A tyrosine on one of the target's helices sat at the heart of this binding site, offering a broad aromatic ring among other tyrosines, glutamates and a lysine. The target was a bacterial protein listed as a sortase, and the binder was a 79-residue minibinder. Every structure and binding effect here was predicted by computer, not measured in a lab.

The target sequence: MKINKVSKKEQLMSIENLAYQIWYEHYTPIIGEYQVAYMLKKFQSVEAMTEQIKNGFLYFLILDDNVPLGYMSVEPLHDTLFLSKFYVTEAERGKGYGRKMIAYLEALAQKKDLNKISLTVNKYNRESIAMYEKVGFVISGSVVKDIGEGFVMDDYQMEKLL

The starting binder: MAKKRIELTVRRREFEFDGRRWTVETITLWDVVDGEPPVPWAYFYKITAPDGTPYYFGRQPSADPTDEQLAALVRRKLQ

Backbone model:
């Protein structure tokens, strides 16, 4: 398994393709096809990720034998590493990649002298919540985010102290 | 600045796989700007097995897949 920090267009195209596959498959039963399409365009297009990187986000591509199998993005904020995206393809879930990816982020946060990792997760995304709890995150609150066009995300906040 | 919105269209057909009838819904995602023709930017497929089980395939190459392309997707999902 390899974790690469990425910023070039070709690498971001690999993440875009993963996102379009993973999000359509996973979220469509939860939030519907239109909201998935809107959010993919707004947040996970090459153009959107390029702008996020300019604004301080870090993007990572996860590969095994040069095959993309996941991606994640984080934003360092004051004393917190905010985990914005954290995805593994369906075929590669349950193989321990998530734990290895979190361990990488813990090392990154410690190297940057950050005190915790935090995230938000849709409260109906039960599989992701369970996974985060298994790796040591706890629910610390709730948040509603207005993401435009009348859509909102009704999320739990979760944290892992380092 | 001209407002952009997303619209979806769905085309539905049957195809044969492994001697049985399957259904595909090809979803085209359009960028729409007033006064301009719609521009497609992504294709998703929802493939429904004979027993009603749905399979979702994000970002596909076209709105008009062949039966061979659909069969390949189903084979990968079932293995």
């Amino acid at each position: 398994m390899k974790i690469n920090k990425v910023s070039k267009k070709e690498q971001l195209m690999s993440i875009e393709n993963l996102a379009y596959q993973i999000w359509y498959e996973h979220y469509t039963p939860i939030i519907g096809e239109y909201q998935v399409a809107y959010m993919l365009k707004k947040f996970q297009s090459v153009e959107a990720m390029t702008e996020q990187i300019k604004n301080g986000f870090l993007y990572f591509l996860i590969l095994d034998d040069n095959v993309p199998l996941g991606y994640m993005s984080v934003e360092p904020l004051h004393d917190t590493l905010f985990l914005s995206k954290f995805y593994v393809t369906e075929a590669e879930r349950g193989k321990g990649y998530g734990r290895k990816m979190i361990a990488y982020l813990e090392a990154l946060a410690q190297k940057k002298d950050l005190n915790k990792i935090s995230l938000t997760v849709n409260k109906y995304n039960r599989e992701s919540i369970a996974m985060y709890e298994k790796v040591g995150f706890v629910i610390s609150g709730s948040v509603v985010k207005d993401i435009g066009e009348g859509f909102v995300m009704d999320d739990y906040q979760m944290e892992k102290l380092l | 600045m001209a407002k952009k919105r997303i619209e979806l269209t769905v085309r539905r057909r049957e195809f044969e796989f492994d001697g049985r009838r399957w259904t595909v819904e090809t979803i085209t995602l359009w960028d729409v700007v007033d006064g301009e023709p719609p521009v497609p930017w992504a294709y998703f497929y929802k493939i429904t097995a004979p027993d009603g089980t749905p399979y979702y395939f994000g970002r596909q190459p076209s709105a008009d897949p062949t039966d061979e392309q659909l069969a390949a997707l189903v084979r990968r999902k079932l293995q």

That tyrosine was the target's Y24, and the binder met it with F44 on strand 3 and Y56 on strand 4. Binder residues I6, L8, L29, W41 and A42 covered neighbouring surface, including the target's Y20, Y34, A37 and Y38. Salt bridges joined the binder's D31, R59 and K77 to the target's K41, E16 and E90, respectively. Each round mutated the baseline, the best binder so far, and was judged against it.

Round 1 tried I6F with F57K, and the predicted verdict was an impaired binder. On strand 1, I6 had packed against the target's Y38 and K41 and made a backbone hydrogen bond to Y34. On strand 4, F57 had only grazed target Y24. The variant had no reliable pose, so neither the bulkier ring nor the new charge could be singled out. Both were dropped.

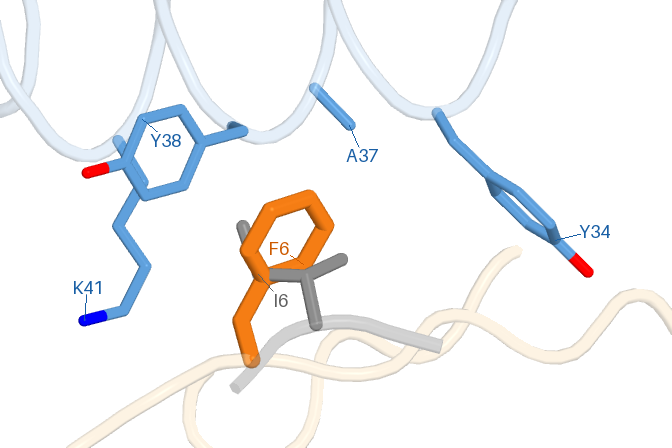
I6F beside the target's Y34, A37, Y38 and K41, with the old side chain in gray, the new one in orange and target residues in blue. Only one of the repeated predictions is pictured each time, with dashes for its possible hydrogen bonds; the text goes by what most predictions agree on, which may be fewer bonds.

Round 2 brought I27L and D31E, both on strand 2, and predicted affinity stayed about level. L27 settled against the target's E33, which isoleucine had only brushed, and E31 kept the salt bridge to target K41. Elsewhere, binder F44 gained target Y20 while binder I6 lost target Y38. These conservative swaps preserved the chemistry, and the baseline stood.

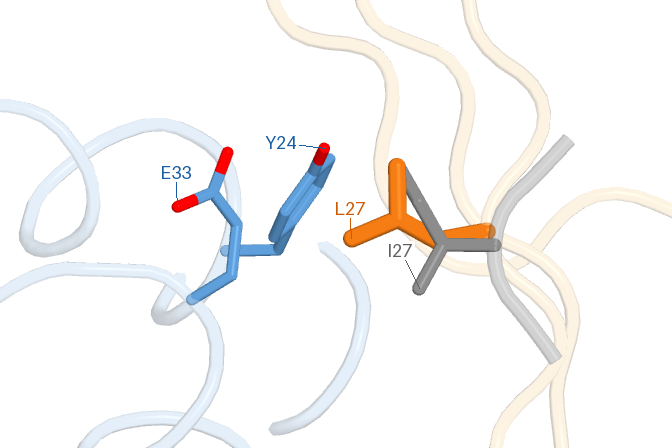
I27L near the target's Y24 and E33.

Round 3 evaluated V10T with K46R, which helped predicted binding. Position 10, on strand 1, had no lasting target contact as either residue. On strand 3, K46 had skimmed the target's Y24, whereas R46 formed a salt bridge with target E33. Arginine's long reach and broad charged tip suit a carboxylate, but this paired change could not establish the bridge as the cause. Both mutations joined the baseline.

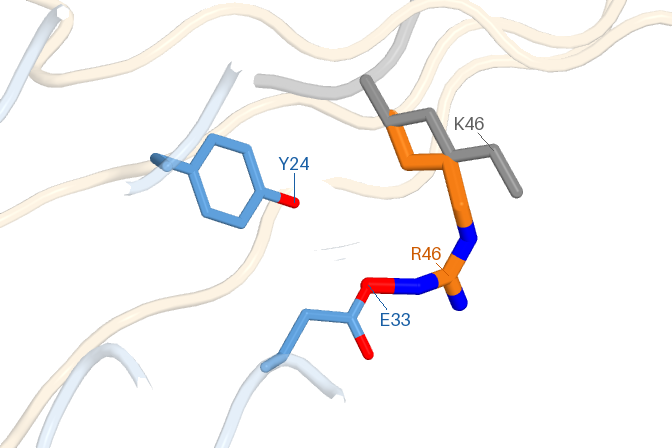
K46R with the target's Y24 and E33.

For L8H with G58N in round 4, the prediction was a badly impaired binder. L8, on strand 1, had rested on the target's E33 and Y34, and the loop residue G58 had lain just against target Y20, Q21 and Y24. No trustworthy pose emerged. Histidine may have spoiled a hydrophobic contact, or asparagine may have crowded a spot where glycine fitted. Neither was kept.

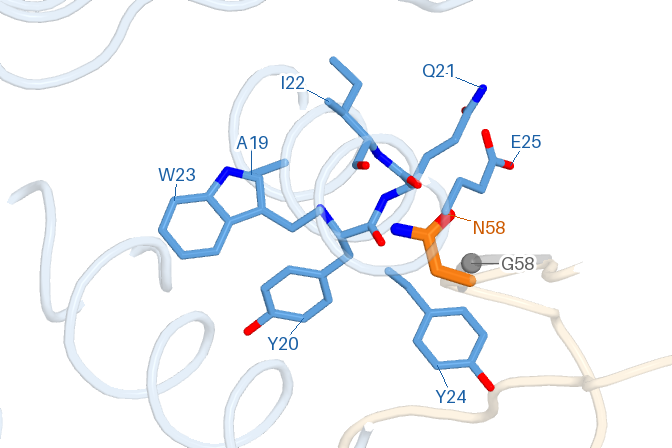
G58N laid onto the earlier design's pose, near the target's Y20, Q21, Y24 and E25.

Round 5 made F44L alone, and predicted affinity fell. Leucine still packed on the target's Y24 from strand 3, but a hydrogen bond that binder R59 had by then formed with target N17 disappeared. A branched side chain may have fitted this spot less well than the flat ring, though the contacts offered no clear explanation. F44 stayed.

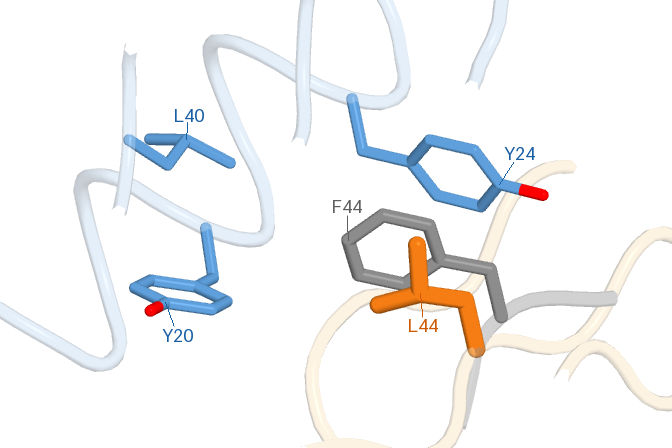
F44L among the target's Y20, Y24 and L40.

In round 6, L29M with F44A improved modelled binding. On strand 2, L29 had packed on the target's A37, and M29 reached both A37 and Y24. A44 kept its contact with target Y24 despite its small size. The binder's loop also gained a backbone hydrogen bond from G58 to target E25, and R59 packed on target Q21. Alanine may have made room for flexible methionine to share the tyrosine, though the credit belonged to the pair. Both were carried forward.

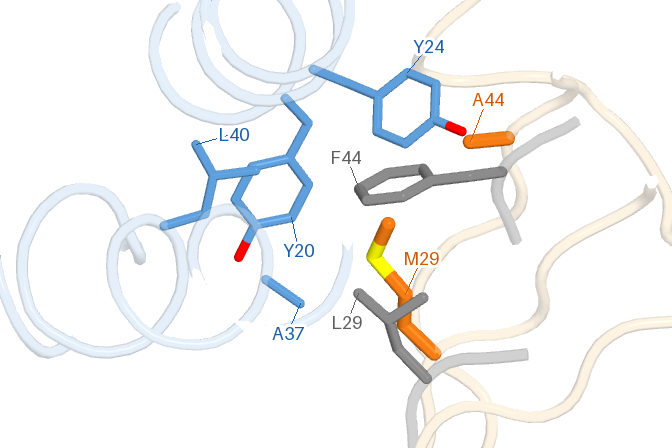
L29M and F44A with the target's Y20, Y24, A37 and L40.

Round 7 paired Y56F with K77G, and the computed verdict was a much poorer binder. Y56 had lain across the target's Y24, T28 and P29, while K77, on the binder's helix, had bridged to target E90. The variant could not be placed with confidence. Phenylalanine removed only a hydroxyl, whereas glycine removed a charge and tends to destabilize helices. That made K77G the likelier suspect, without proving it, and both were discarded.

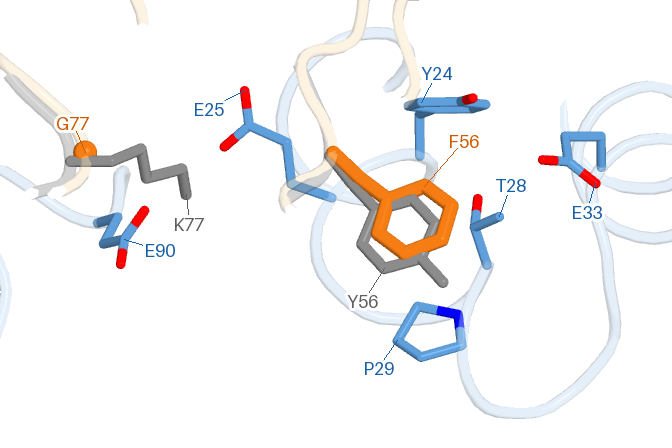
Y56F and K77G laid onto the earlier design's pose, with the target's Y24, T28, P29 and E90.

Round 8 turned to R59G, which raised predicted affinity. In the loop, arginine had hydrogen bonded to the target's N17 and packed on Y20 and Q21, while glycine made only glancing contact with those two aromatic and amide side chains. Binder G58 lost its hydrogen bond to target E25, but binder K77 gained a salt bridge to that glutamate. A smaller, more flexible loop may have let the rest of the binder seat better. G59 entered the baseline.

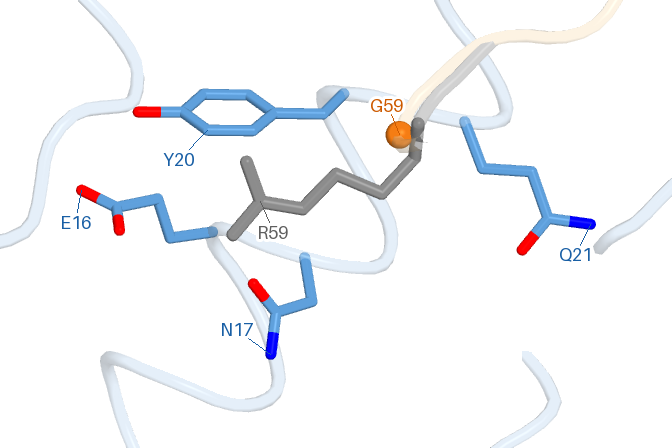
R59G beside the target's E16, N17, Y20 and Q21.

Round 9 tested M29E with F57W, which sharply hurt predicted binding. E29 kept the target's A37 but let go of Y24, which W57, like the phenylalanine before it, scarcely reached. Binder W41 gained a hydrogen bond to target Y20 but lost its packing on A37 and L40, and binder Y56 came off target Y24. A charge in this hydrophobic cluster plausibly unsettled it, although the larger ring at 57 may have contributed. The baseline was unchanged.

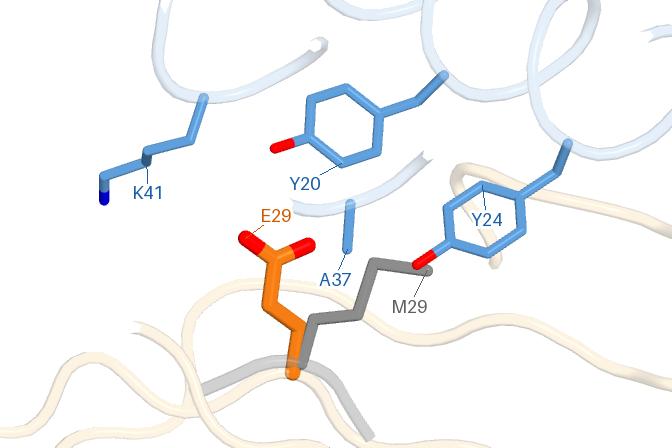
M29E among the target's Y20, Y24, A37 and K41.

Round 10 took I6F on its own, and the prediction was a weaker binder. Isoleucine now packed against the target's Y34, A37, Y38 and K41, and phenylalanine kept all but the lysine. The rigid ring apparently matched this surface less well than a compact, branched side chain, so I6 remained.

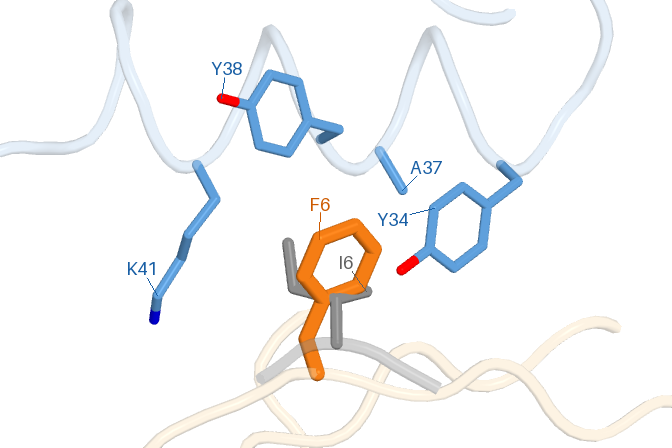
I6F with the target's Y34, A37, Y38 and K41.

With Y56L and K77R in round 11, expected affinity hardly moved. L56 covered the target's Y24, E25, T28 and P29 just as tyrosine had, and R77 kept the salt bridges to target E25 and E90. Binder G58 regained its backbone bond to target E25. Hydrophobic bulk at 56 and a positive charge at 77 seemed sufficient, but the pair was not adopted.

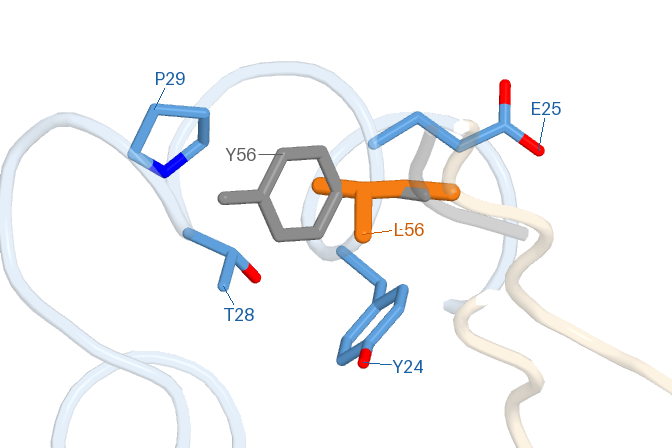
Y56L against the target's Y24, E25, T28 and P29.

Round 12 examined D31Y, which neither helped nor hurt predicted binding. The salt bridge to the target's K41 gave way to packing against the same residue. Lysine has a hydrocarbon stem as well as a charged tip, so a ring could plausibly stand in for an acid. D31 was retained.

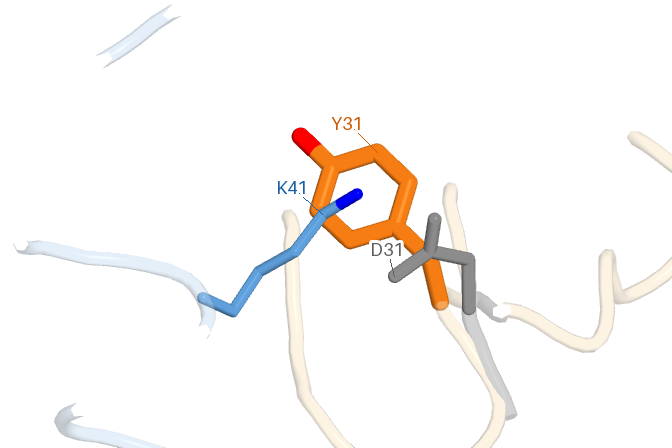
D31Y next to the target's K41.

Round 13 made the reversion R46K, and the computed verdict was an equivalent binder. The salt bridge to the target's E33 vanished, leaving lysine in faint contact with E33 and Y24. The bridge thus seemed to add little in this baseline, a caution against crediting it for round 3. R46 stayed in place.

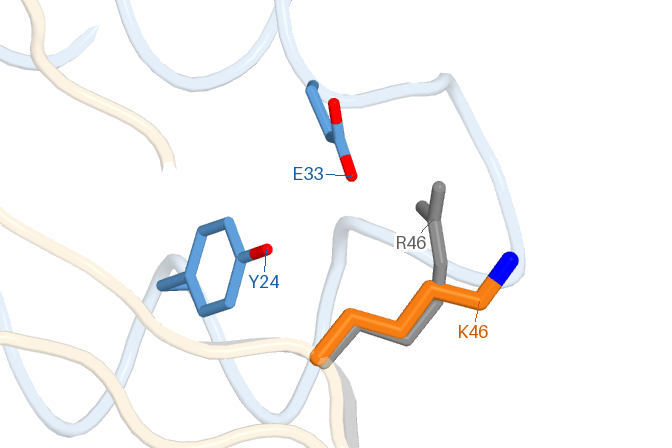
R46K near the target's Y24 and E33.

Round 14 combined D31H with G58R, and predicted affinity dropped steeply. D31 had paired with the target's K41, and G58 had sat lightly against target Y20, Q21 and Y24, but the variant gave no dependable pose. Position 31 had tolerated glutamate and tyrosine, while both variants replacing G58 had lost their pose. That pointed to a lack of room at 58, although it was never mutated alone. Both mutations were set aside.

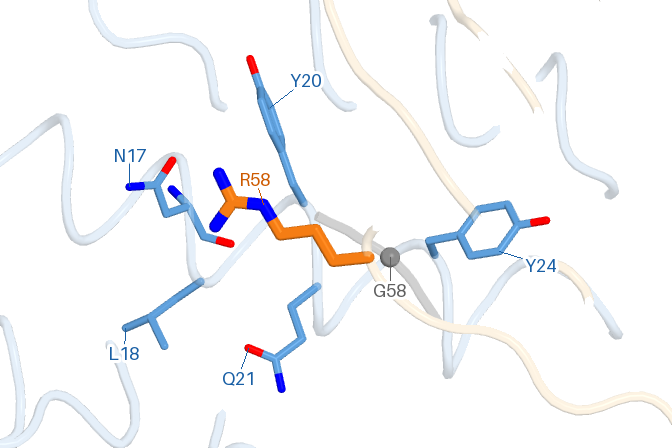
G58R laid onto the earlier design's pose, near the target's N17, Y20, Q21 and Y24.

In round 15, A44P with G59Y hurt modelled binding. P44 still packed on the target's Y24, and Y59 hydrogen bonded to target N17 while packing on N17, Y20 and Q21. Binder I27 gained target Y24, but binder A42 lost target Y20 and binder K77 lost its bridge to target E25. Bulk at 59 may have undone the seating that glycine allowed, and proline, lacking a backbone NH, may have disturbed strand 3. Neither was kept.

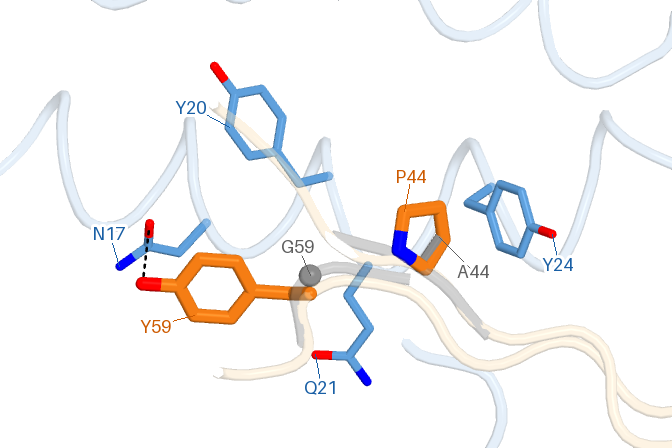
G59Y and A44P with the target's N17, Y20, Q21 and Y24.

Round 16 tried I6E with Y45F, and the predicted result was an impaired binder. E6 held on to the target's K41 but lost Y34, A37 and Y38. Position 45, on strand 3, only brushed target Y24 with either ring. An acid on that largely hydrophobic patch was the more likely cause, and the baseline stood.

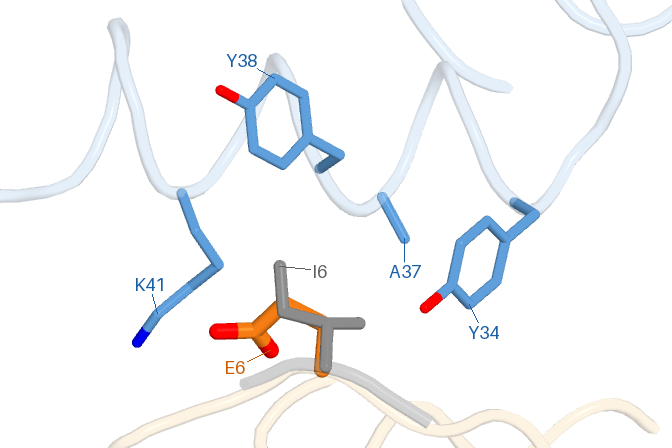
I6E beside the target's Y34, A37, Y38 and K41.

The best design was the one from round 8, carrying V10T, K46R, L29M, F44A and R59G. It was predicted to bind far better than the start, with a confidently modelled interface.

Its sequence: MAKKRIELTTRRREFEFDGRRWTVETITMWDVVDGEPPVPWAYAYRITAPDGTPYYFGGQPSADPTDEQLAALVRRKLQ

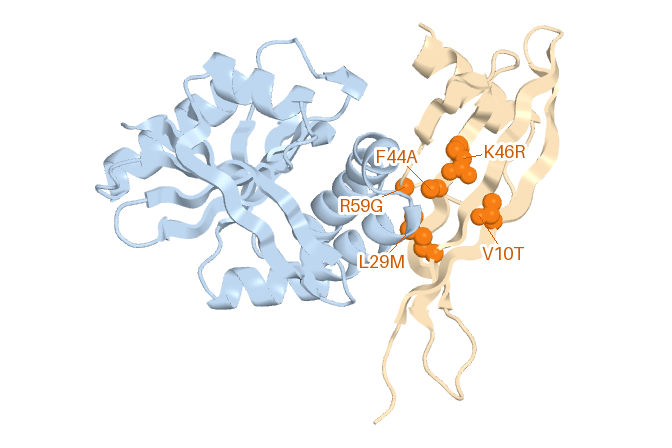
The whole final complex, with the target in pale blue, the binder in pale orange and the side chains that differ from the start as orange spheres.

The predictions favored close hydrophobic cover of this target's helical face. Around the target's Y24, that meant flexible methionine at binder position 29 paired with alanine at 44, plus tyrosine at 56, where leucine also served alongside R77. Isoleucine at binder position 6 suited the target's Y34, A37, Y38 and K41, with binder L8 beside it. Binder W41 and A42, never mutated, covered target Y20, and the tryptophan extended to A37, L40 and K41.

At the edges, the predictions favored lysine or arginine at binder position 77, facing the target's E25 and E90, and glycine at loop positions 58 and 59. Positions 31 and 46 could each give up a salt bridge at little predicted cost. The mutations to avoid were phenylalanine at 6 and leucine in place of F44. On the weaker evidence of paired mutations, the predictions also argued against acids at 6 or 29, histidine at 8, proline at 44, glycine at 77 and larger side chains in the loop.